# A nanobody against a PadR family regulator

The target is a PadR family transcriptional regulator from a Hydrogenedentes bacterium.

Target sequence: MNDPDTFNIDNWSTQLRKGLVEFCILNMLSQQELYGYDLVKRLTAQPGLAIADGSVYPLLSRMRKVGLVVTRLEESPNGPARKYYALTPEGRRCWAMMNAHWDELARGIESLRGNGTQPGAGP

Starting nanobody (VHH): QVQLQESGGGLVQAGGSLRLSCAASGRSLSNYSMGWFRQAPGKEREFVATVDKSGSKTVYADFVKGRFTLSRDNAKNMVYLQMNSLKPEDTAVYYCGATVIGSLVKEDDYYQYWGQGTQVTVSS

Modelled complex:
Amino acid sequence: MNDPDTFNIDNWSTQLRKGLVEFCILNMLSQQELYGYDLVKRLTAQPGLAIADGSVYPLLSRMRKVGLVVTRLEESPNGPARKYYALTPEGRRCWAMMNAHWDELARGIESLRGNGTQPGAGP
Amino acid sequence: QVQLQESGGGLVQAGGSLRLSCAASGRSLSNYSMGWFRQAPGKEREFVATVDKSGSKTVYADFVKGRFTLSRDNAKNMVYLQMNSLKPEDTAVYYCGATVIGSLVKEDDYYQYWGQGTQVTVSS
């Protein structure tokens, strides 16, 4: 049972999740502007995604630097103004392209699993 | 809910020292990383220092250059910022923040709880 060739579901799941955090962030921000703390806590609260707190900070900073998101200040009754994240026009374009690509990918994977095309899967 | 209150600010001459305190109520700080940030009039808020929940790791902004020391006393639910060799450029409102996010975070938008701030004014 300690054979290094034994399949490890955790390793497979880790590989599956690579690259998805940015996609998740874009989807969350497409729905509303979010304070960074709330965004991180909502992401890491998704049990099936197993996203670590520390993996989100560098990504948000990079997304801001490359122009996918911006921050704005909102006054707070309990301390200094808070920085909320929002999608830029380029961020919305990337969000739309990623979702379209995701839909095609998911459809293809389901076809190979023998489930076929989902009824009513139109727009 | 955590409530944070800063104290210890005031007017001091350049070269002087101040010790800021951040008192917490509502919950123990033992599960929180703590940070200090400052904001001068007309400037963006900037990171000063952060310490992890155990007090074993601390990160400072470059402009501190060994002048400030951040410490915490979880038994007293307190965080302290010792500021030495103060300069007029250190004049700002100083804020204490707390977060359960596990990494040492320099970005103020990842802090959940904040105090109301304490004014530090350094005269030349």

Residues are numbered sequentially along each chain, not by an antibody scheme. The site on the target combines a helical surface (G36, Y37, V40, K41, D53, Y57, L60), strand residues (R82, K83, Y85) and loop residues (Y35, N78, P80, A81). The binder's CDR3 loop covers the helices and reaches the strand, while its framework meets the loops.

All structures and outcomes here come from computation rather than experiment. Each round alters the best binder so far, called the parent.

## Round 1: G to N at position 102

G102, in CDR3, only grazes the target's D53. With asparagine, the binder is predicted to bind less avidly, and the parent stays. The variant has no reliably modelled placement, but the loop may need glycine's small size or backbone freedom.

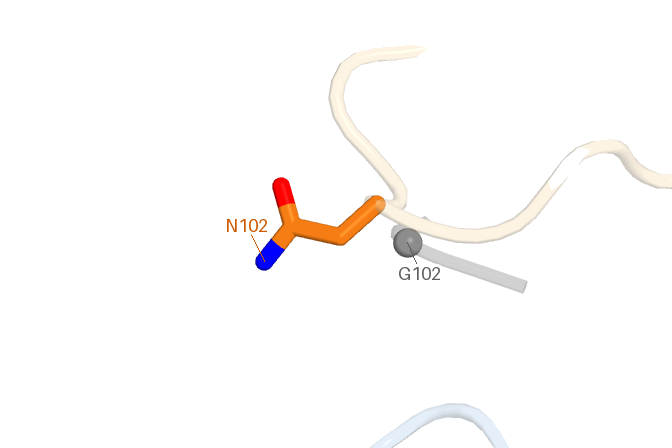
G to N at position 102, with the old residue gray and the new orange; target residues, blue in close-ups, are too distant to appear. Throughout, dashed lines are the polar contacts of just the one model drawn; some don't hold up in repeat predictions, and the text doesn't count them.

## Round 2: E to I at position 107, Y to F at position 110

In CDR3, E107 makes no lasting contact, while Y110 lies against the target's G36, V40, Y57 and L60. The predicted binding outlook is positive, and both substitutions are carried forward.

I107 now rests on the target's Y57, and F110 keeps the tyrosine's partners. The binder's D109 gains a salt bridge to target K83 and stops packing against target Y35. Less polar side chains probably suit this hydrophobic patch, though neither substitution can be credited alone.

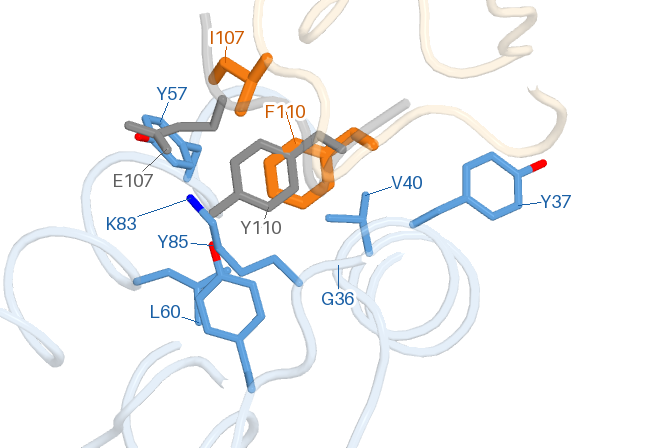
E to I at position 107 and Y to F at position 110, with target residues including G36, V40, Y57 and L60.

## Round 3: I to Y at position 101

I101, in CDR3, touches the target's Y37, V40, K41 and D53. The tyrosine variant seems, by prediction, to bind far less strongly than the parent and is dropped. No dependable pose emerges, so contacts cannot explain the loss.

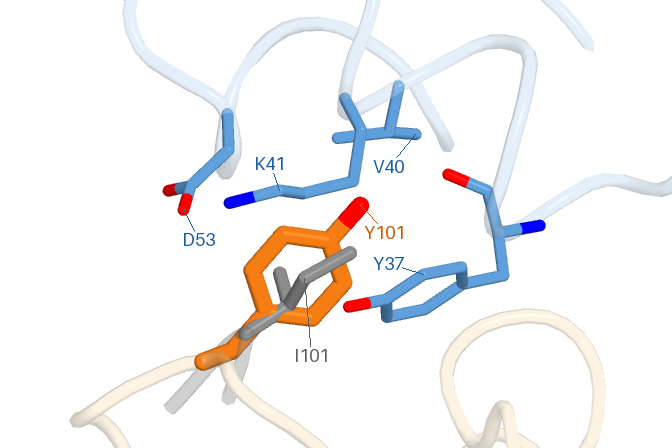
I to Y at position 101, laid onto the parent's pose beside target Y37, V40, K41 and D53.

## Round 4: V to P at position 100

V100, in CDR3, sits against the target's Y37 and K41. The binder bearing proline outperforms the parent in predicted binding and replaces it.

P100 keeps only the Y37 contact. The binder's I101 also loses target K41, and its Q112 loses a backbone hydrogen bond to target R82. These losses do not explain the gain; proline may instead hold the loop in a favorable shape.

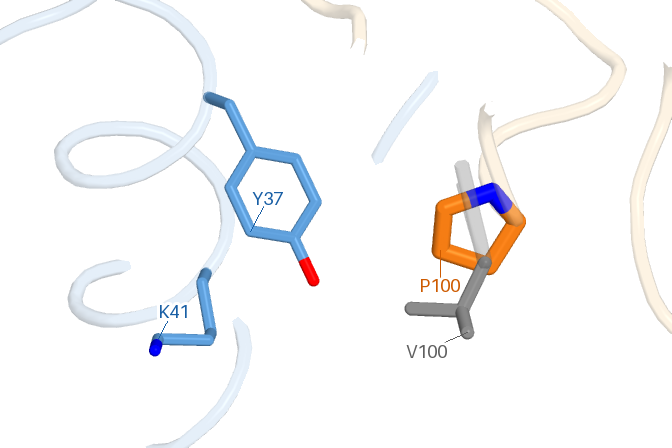
V to P at position 100, with target Y37 and K41.

## Round 5: S to Y at position 103

S103, in CDR3, hydrogen-bonds to the target's D53 and G54 backbone. Following the substitution, the target is expected to be bound worse than by the parent, so serine stays. Y103 finds no stable partner, probably because its ring carries the hydroxyl too far out to make serine's bonds.

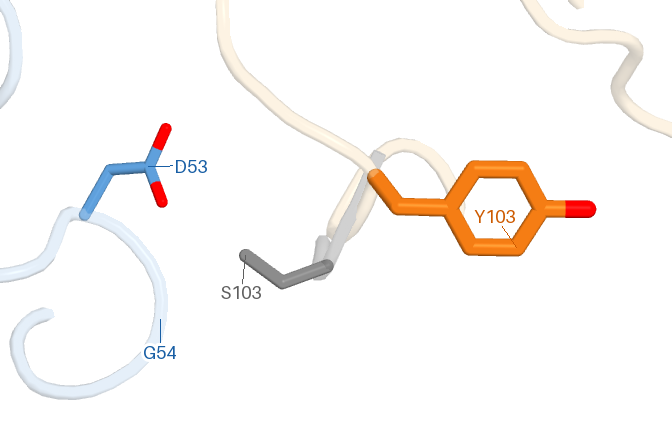
S to Y at position 103, with target D53 and G54.

## Round 6: D to Y at position 108

D108, in CDR3, makes a backbone hydrogen bond to the target's Y35. With tyrosine, the binder may well bind far less avidly, as computed, and aspartate stays. The variant cannot be placed with confidence. A bulky ring might disturb the backbone shape behind that bond.

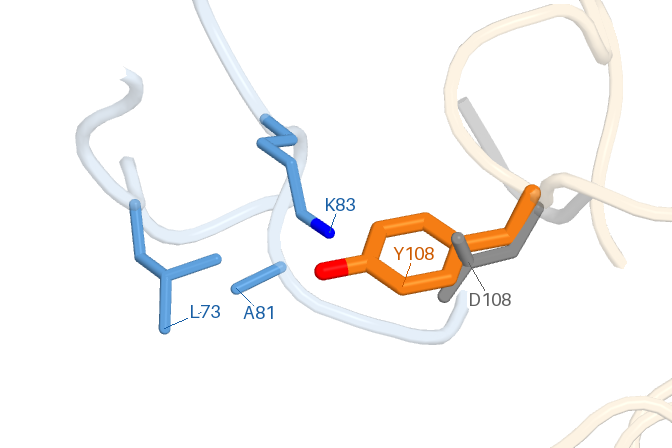
D to Y at position 108, with target L73, A81 and K83.

## Round 7: S to E at position 103, Q to F at position 112

S103 bonds to the target's D53 and G54, while Q112, also in CDR3, hydrogen-bonds to and leans on target Y37. The predicted outlook is strongly negative, and neither substitution is kept.

The binding geometry is uncertain. Glutamate could repel target D53, and phenylalanine cannot make glutamine's side-chain hydrogen bond, but their effects cannot be separated.

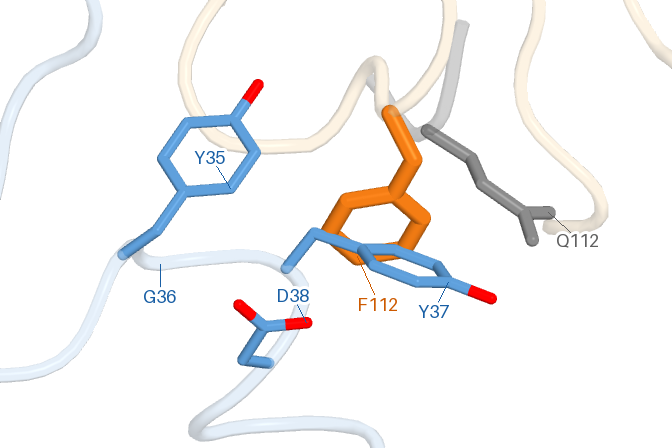
Q to F at position 112, laid onto the parent's pose beside target Y35, G36, Y37 and D38.

## Round 8: Q to D at position 112

Here Q112, the partner of target Y37, changes alone. The variant appears in the model to bind far less strongly than the parent and is discarded. It lacks a trustworthy pose. Shorter, charged aspartate plausibly cannot match the reach and hydrogen bonding of glutamine's amide.

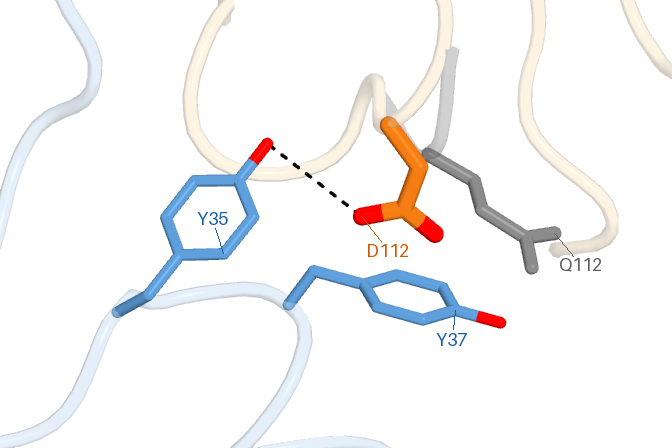
Q to D at position 112, with target Y35 and Y37.

## Round 9: D to L at position 108

Leucine replaces the aspartate whose backbone bonds to target Y35. This binder falls far short of the parent in predicted binding and is set aside. Again no convincing placement is found. Together with tyrosine, leucine suggests that larger, more hydrophobic side chains fit poorly here.

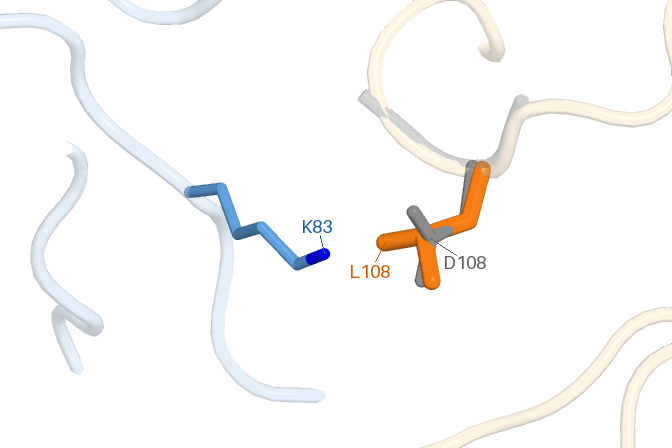
D to L at position 108, laid onto the parent's pose beside target K83.

## Round 10: L to P at position 104, I to L at position 107

In CDR3, L104 brushes the target's V40, D53 and Y57, and I107 rests on that same Y57. After both substitutions, the target is expected to be bound much worse, and the parent stands.

L107 retains its partner, but P104 makes no steady contact. The binder's I101 loses target Y37 and V40, and its S103 loses the bond to target D53. Proline may distort this stretch, although leucine could contribute.

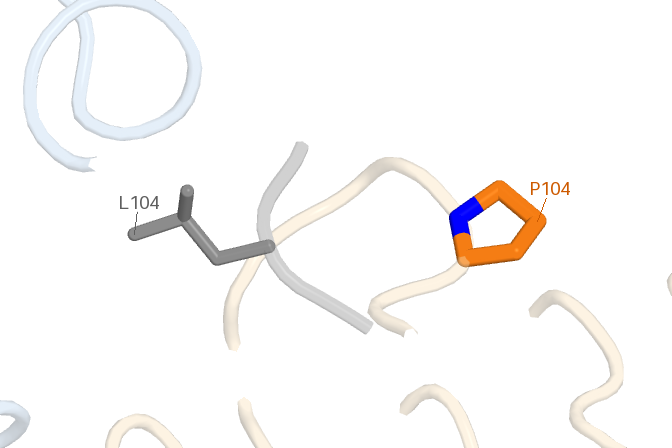
L to P at position 104, with the parent laid onto the new pose and no target residue close enough to draw.

## Round 11: D to W at position 109

D109, in CDR3, nestles against the target's K83 and Y85, forming a salt bridge with the first and a hydrogen bond with the second. Its backbone also bonds to that of target Y37. With tryptophan, the binder is predicted to bind far less avidly, so aspartate remains. No reliable pose results, but a large, uncharged ring would presumably break this polar network.

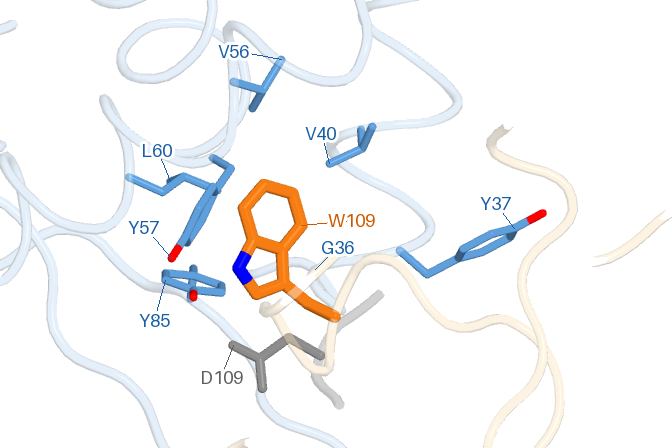
D to W at position 109, with target residues including G36, Y37, V40, Y57 and Y85.

## Round 12: I to S at position 107

I107 lies against the target's Y57. The computed binding outlook for serine is strongly negative, and isoleucine stays.

S107 still touches Y57, but contacts shift elsewhere. The binder's S103 loses both hydrogen bonds, and the salt bridge to target K83 passes from binder D109 to D108, while D109 gains a backbone bond to target G36. Isoleucine's bulk may therefore help position the whole loop.

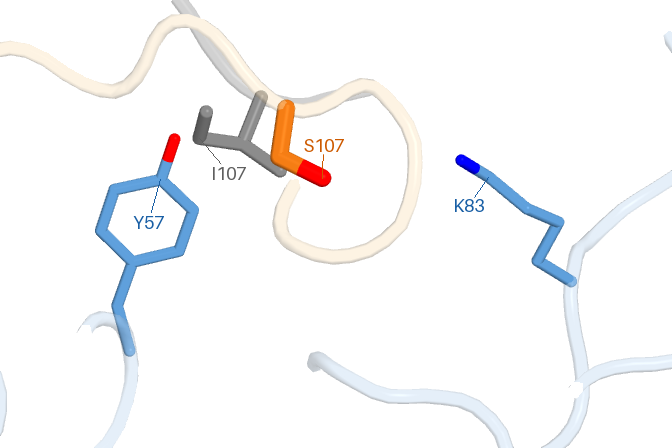
I to S at position 107, with target Y57 and K83.

## Round 13: I to Y at position 101

In the present parent, I101 touches the target's Y37, V40 and D53. The tyrosine variant seems, by prediction, to bind more strongly and becomes the parent.

Y101 keeps the same partners, perhaps covering them more fully. The same substitution fares far worse in round 3, and the two parents differ only at position 100. The neighboring proline probably shapes the loop so that the ring fits.

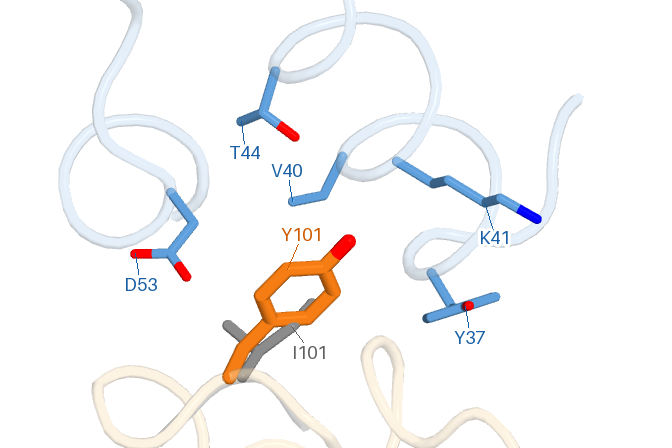
I to Y at position 101, with target Y37, V40, K41, T44 and D53.

## Round 14: S to I at position 33

S33, in CDR1, has no persistent contact with the target. The binder bearing isoleucine underperforms the parent in predicted binding and is dropped. I33 makes no steady contact either, yet the binder's S103 loses its bond to the target's G54 backbone, suggesting an indirect effect on CDR3.

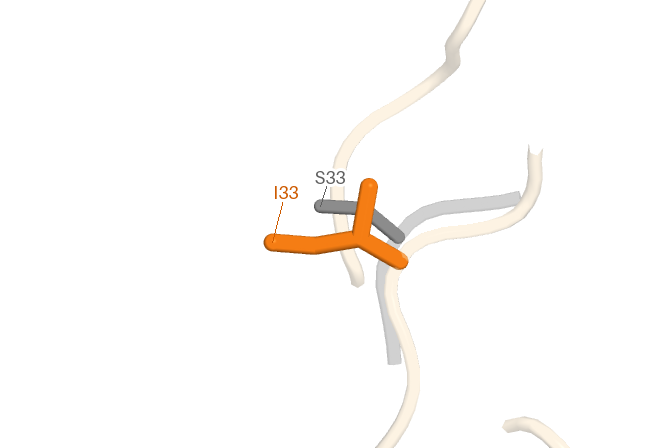
S to I at position 33, with no target residue near enough to show.

## Round 15: S to Q at position 56, D to S at position 108

The binder's S56, in CDR2, has no regular target partner, while its D108 bonds through the backbone to target Y35. Following both substitutions, the target is expected to be bound about as well as by the parent, which is retained.

Q56 gains no contact, and S108 preserves the backbone bond. A small polar residue may suffice at position 108, though serine is not tested alone.

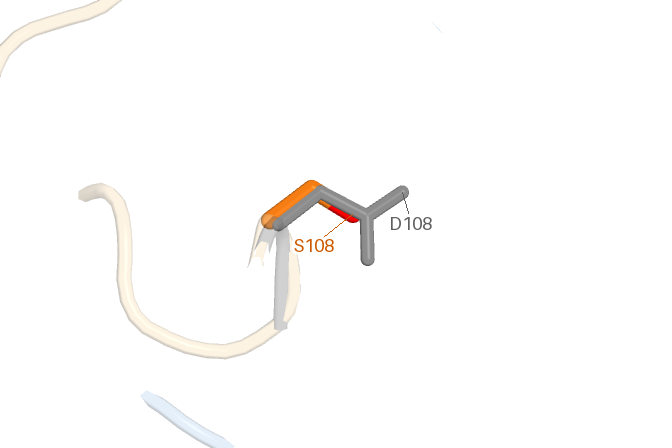
D to S at position 108, with no target residue within drawing range.

## Round 16: D to L at position 109

D109 links the binder to the target's K83, Y85 and Y37 backbone. With leucine, the binder is predicted to bind far less avidly, and the parent stays.

L109 gives up those links and lies against target G36 and V40. The binder's L104 gains target G54, but its Y101 loses target V40 and its S103 loses both hydrogen bonds. Hydrophobic contact apparently cannot replace the carboxylate's anchoring role.

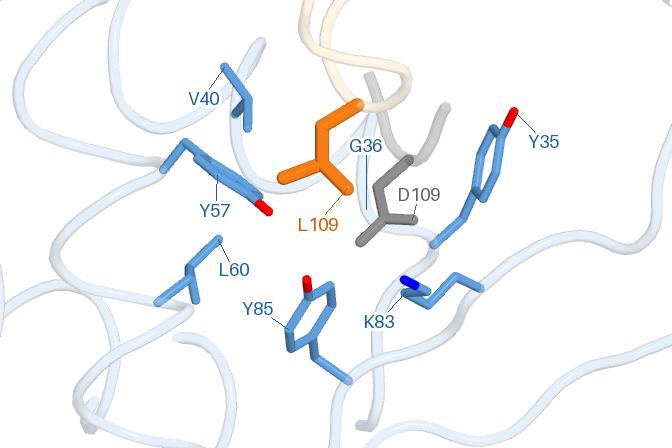
D to L at position 109, with target residues including G36, V40, K83 and Y85.

## The final design

The best design comes from round 13, and its predicted binding is far better than the starting nanobody's. It carries P100, Y101, I107 and F110, all in CDR3, and its interface is modelled with confidence.

Final sequence: QVQLQESGGGLVQAGGSLRLSCAASGRSLSNYSMGWFRQAPGKEREFVATVDKSGSKTVYADFVKGRFTLSRDNAKNMVYLQMNSLKPEDTAVYYCGATPYGSLVKIDDFYQYWGQGTQVTVSS

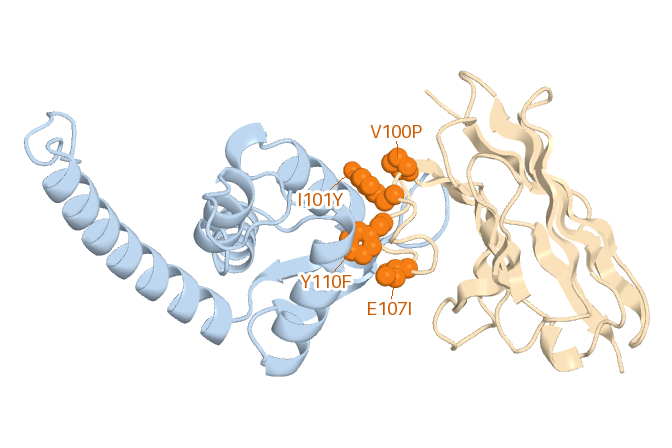
The final complex, with the target pale blue, the binder pale orange and the substituted side chains as orange spheres.

## What this target wants from a binder

The predictions favor hydrophobic and aromatic side chains over the target's helices. Binder F110 covers target G36, V40, Y57 and L60, binder I107 meets target Y57, and binder L104 touches target V40 and D53. Near target Y37, proline is favored at binder position 100, and tyrosine at 101 is favored only alongside it.

Around this patch, the predictions favor specific polar groups on the binder: aspartate at 109 for target K83 and Y85, serine at 103 for target D53 and G54, and glutamine at 112 for target Y37. Position 108 bonds through its backbone and appears best kept small and polar.

Other binder contacts go untested. Y111 and W114 hydrogen-bond to target Y35, while framework residues R45, Y95, W114 and Q116 hold the target's P77 to A81 loop.

The predictions argue against large or hydrophobic residues at binder positions 108 and 109, tyrosine at 103, serine at 107 and aspartate at 112. They also disfavor asparagine at 102 and isoleucine at 33, where residues with little direct contact may still shape CDR3.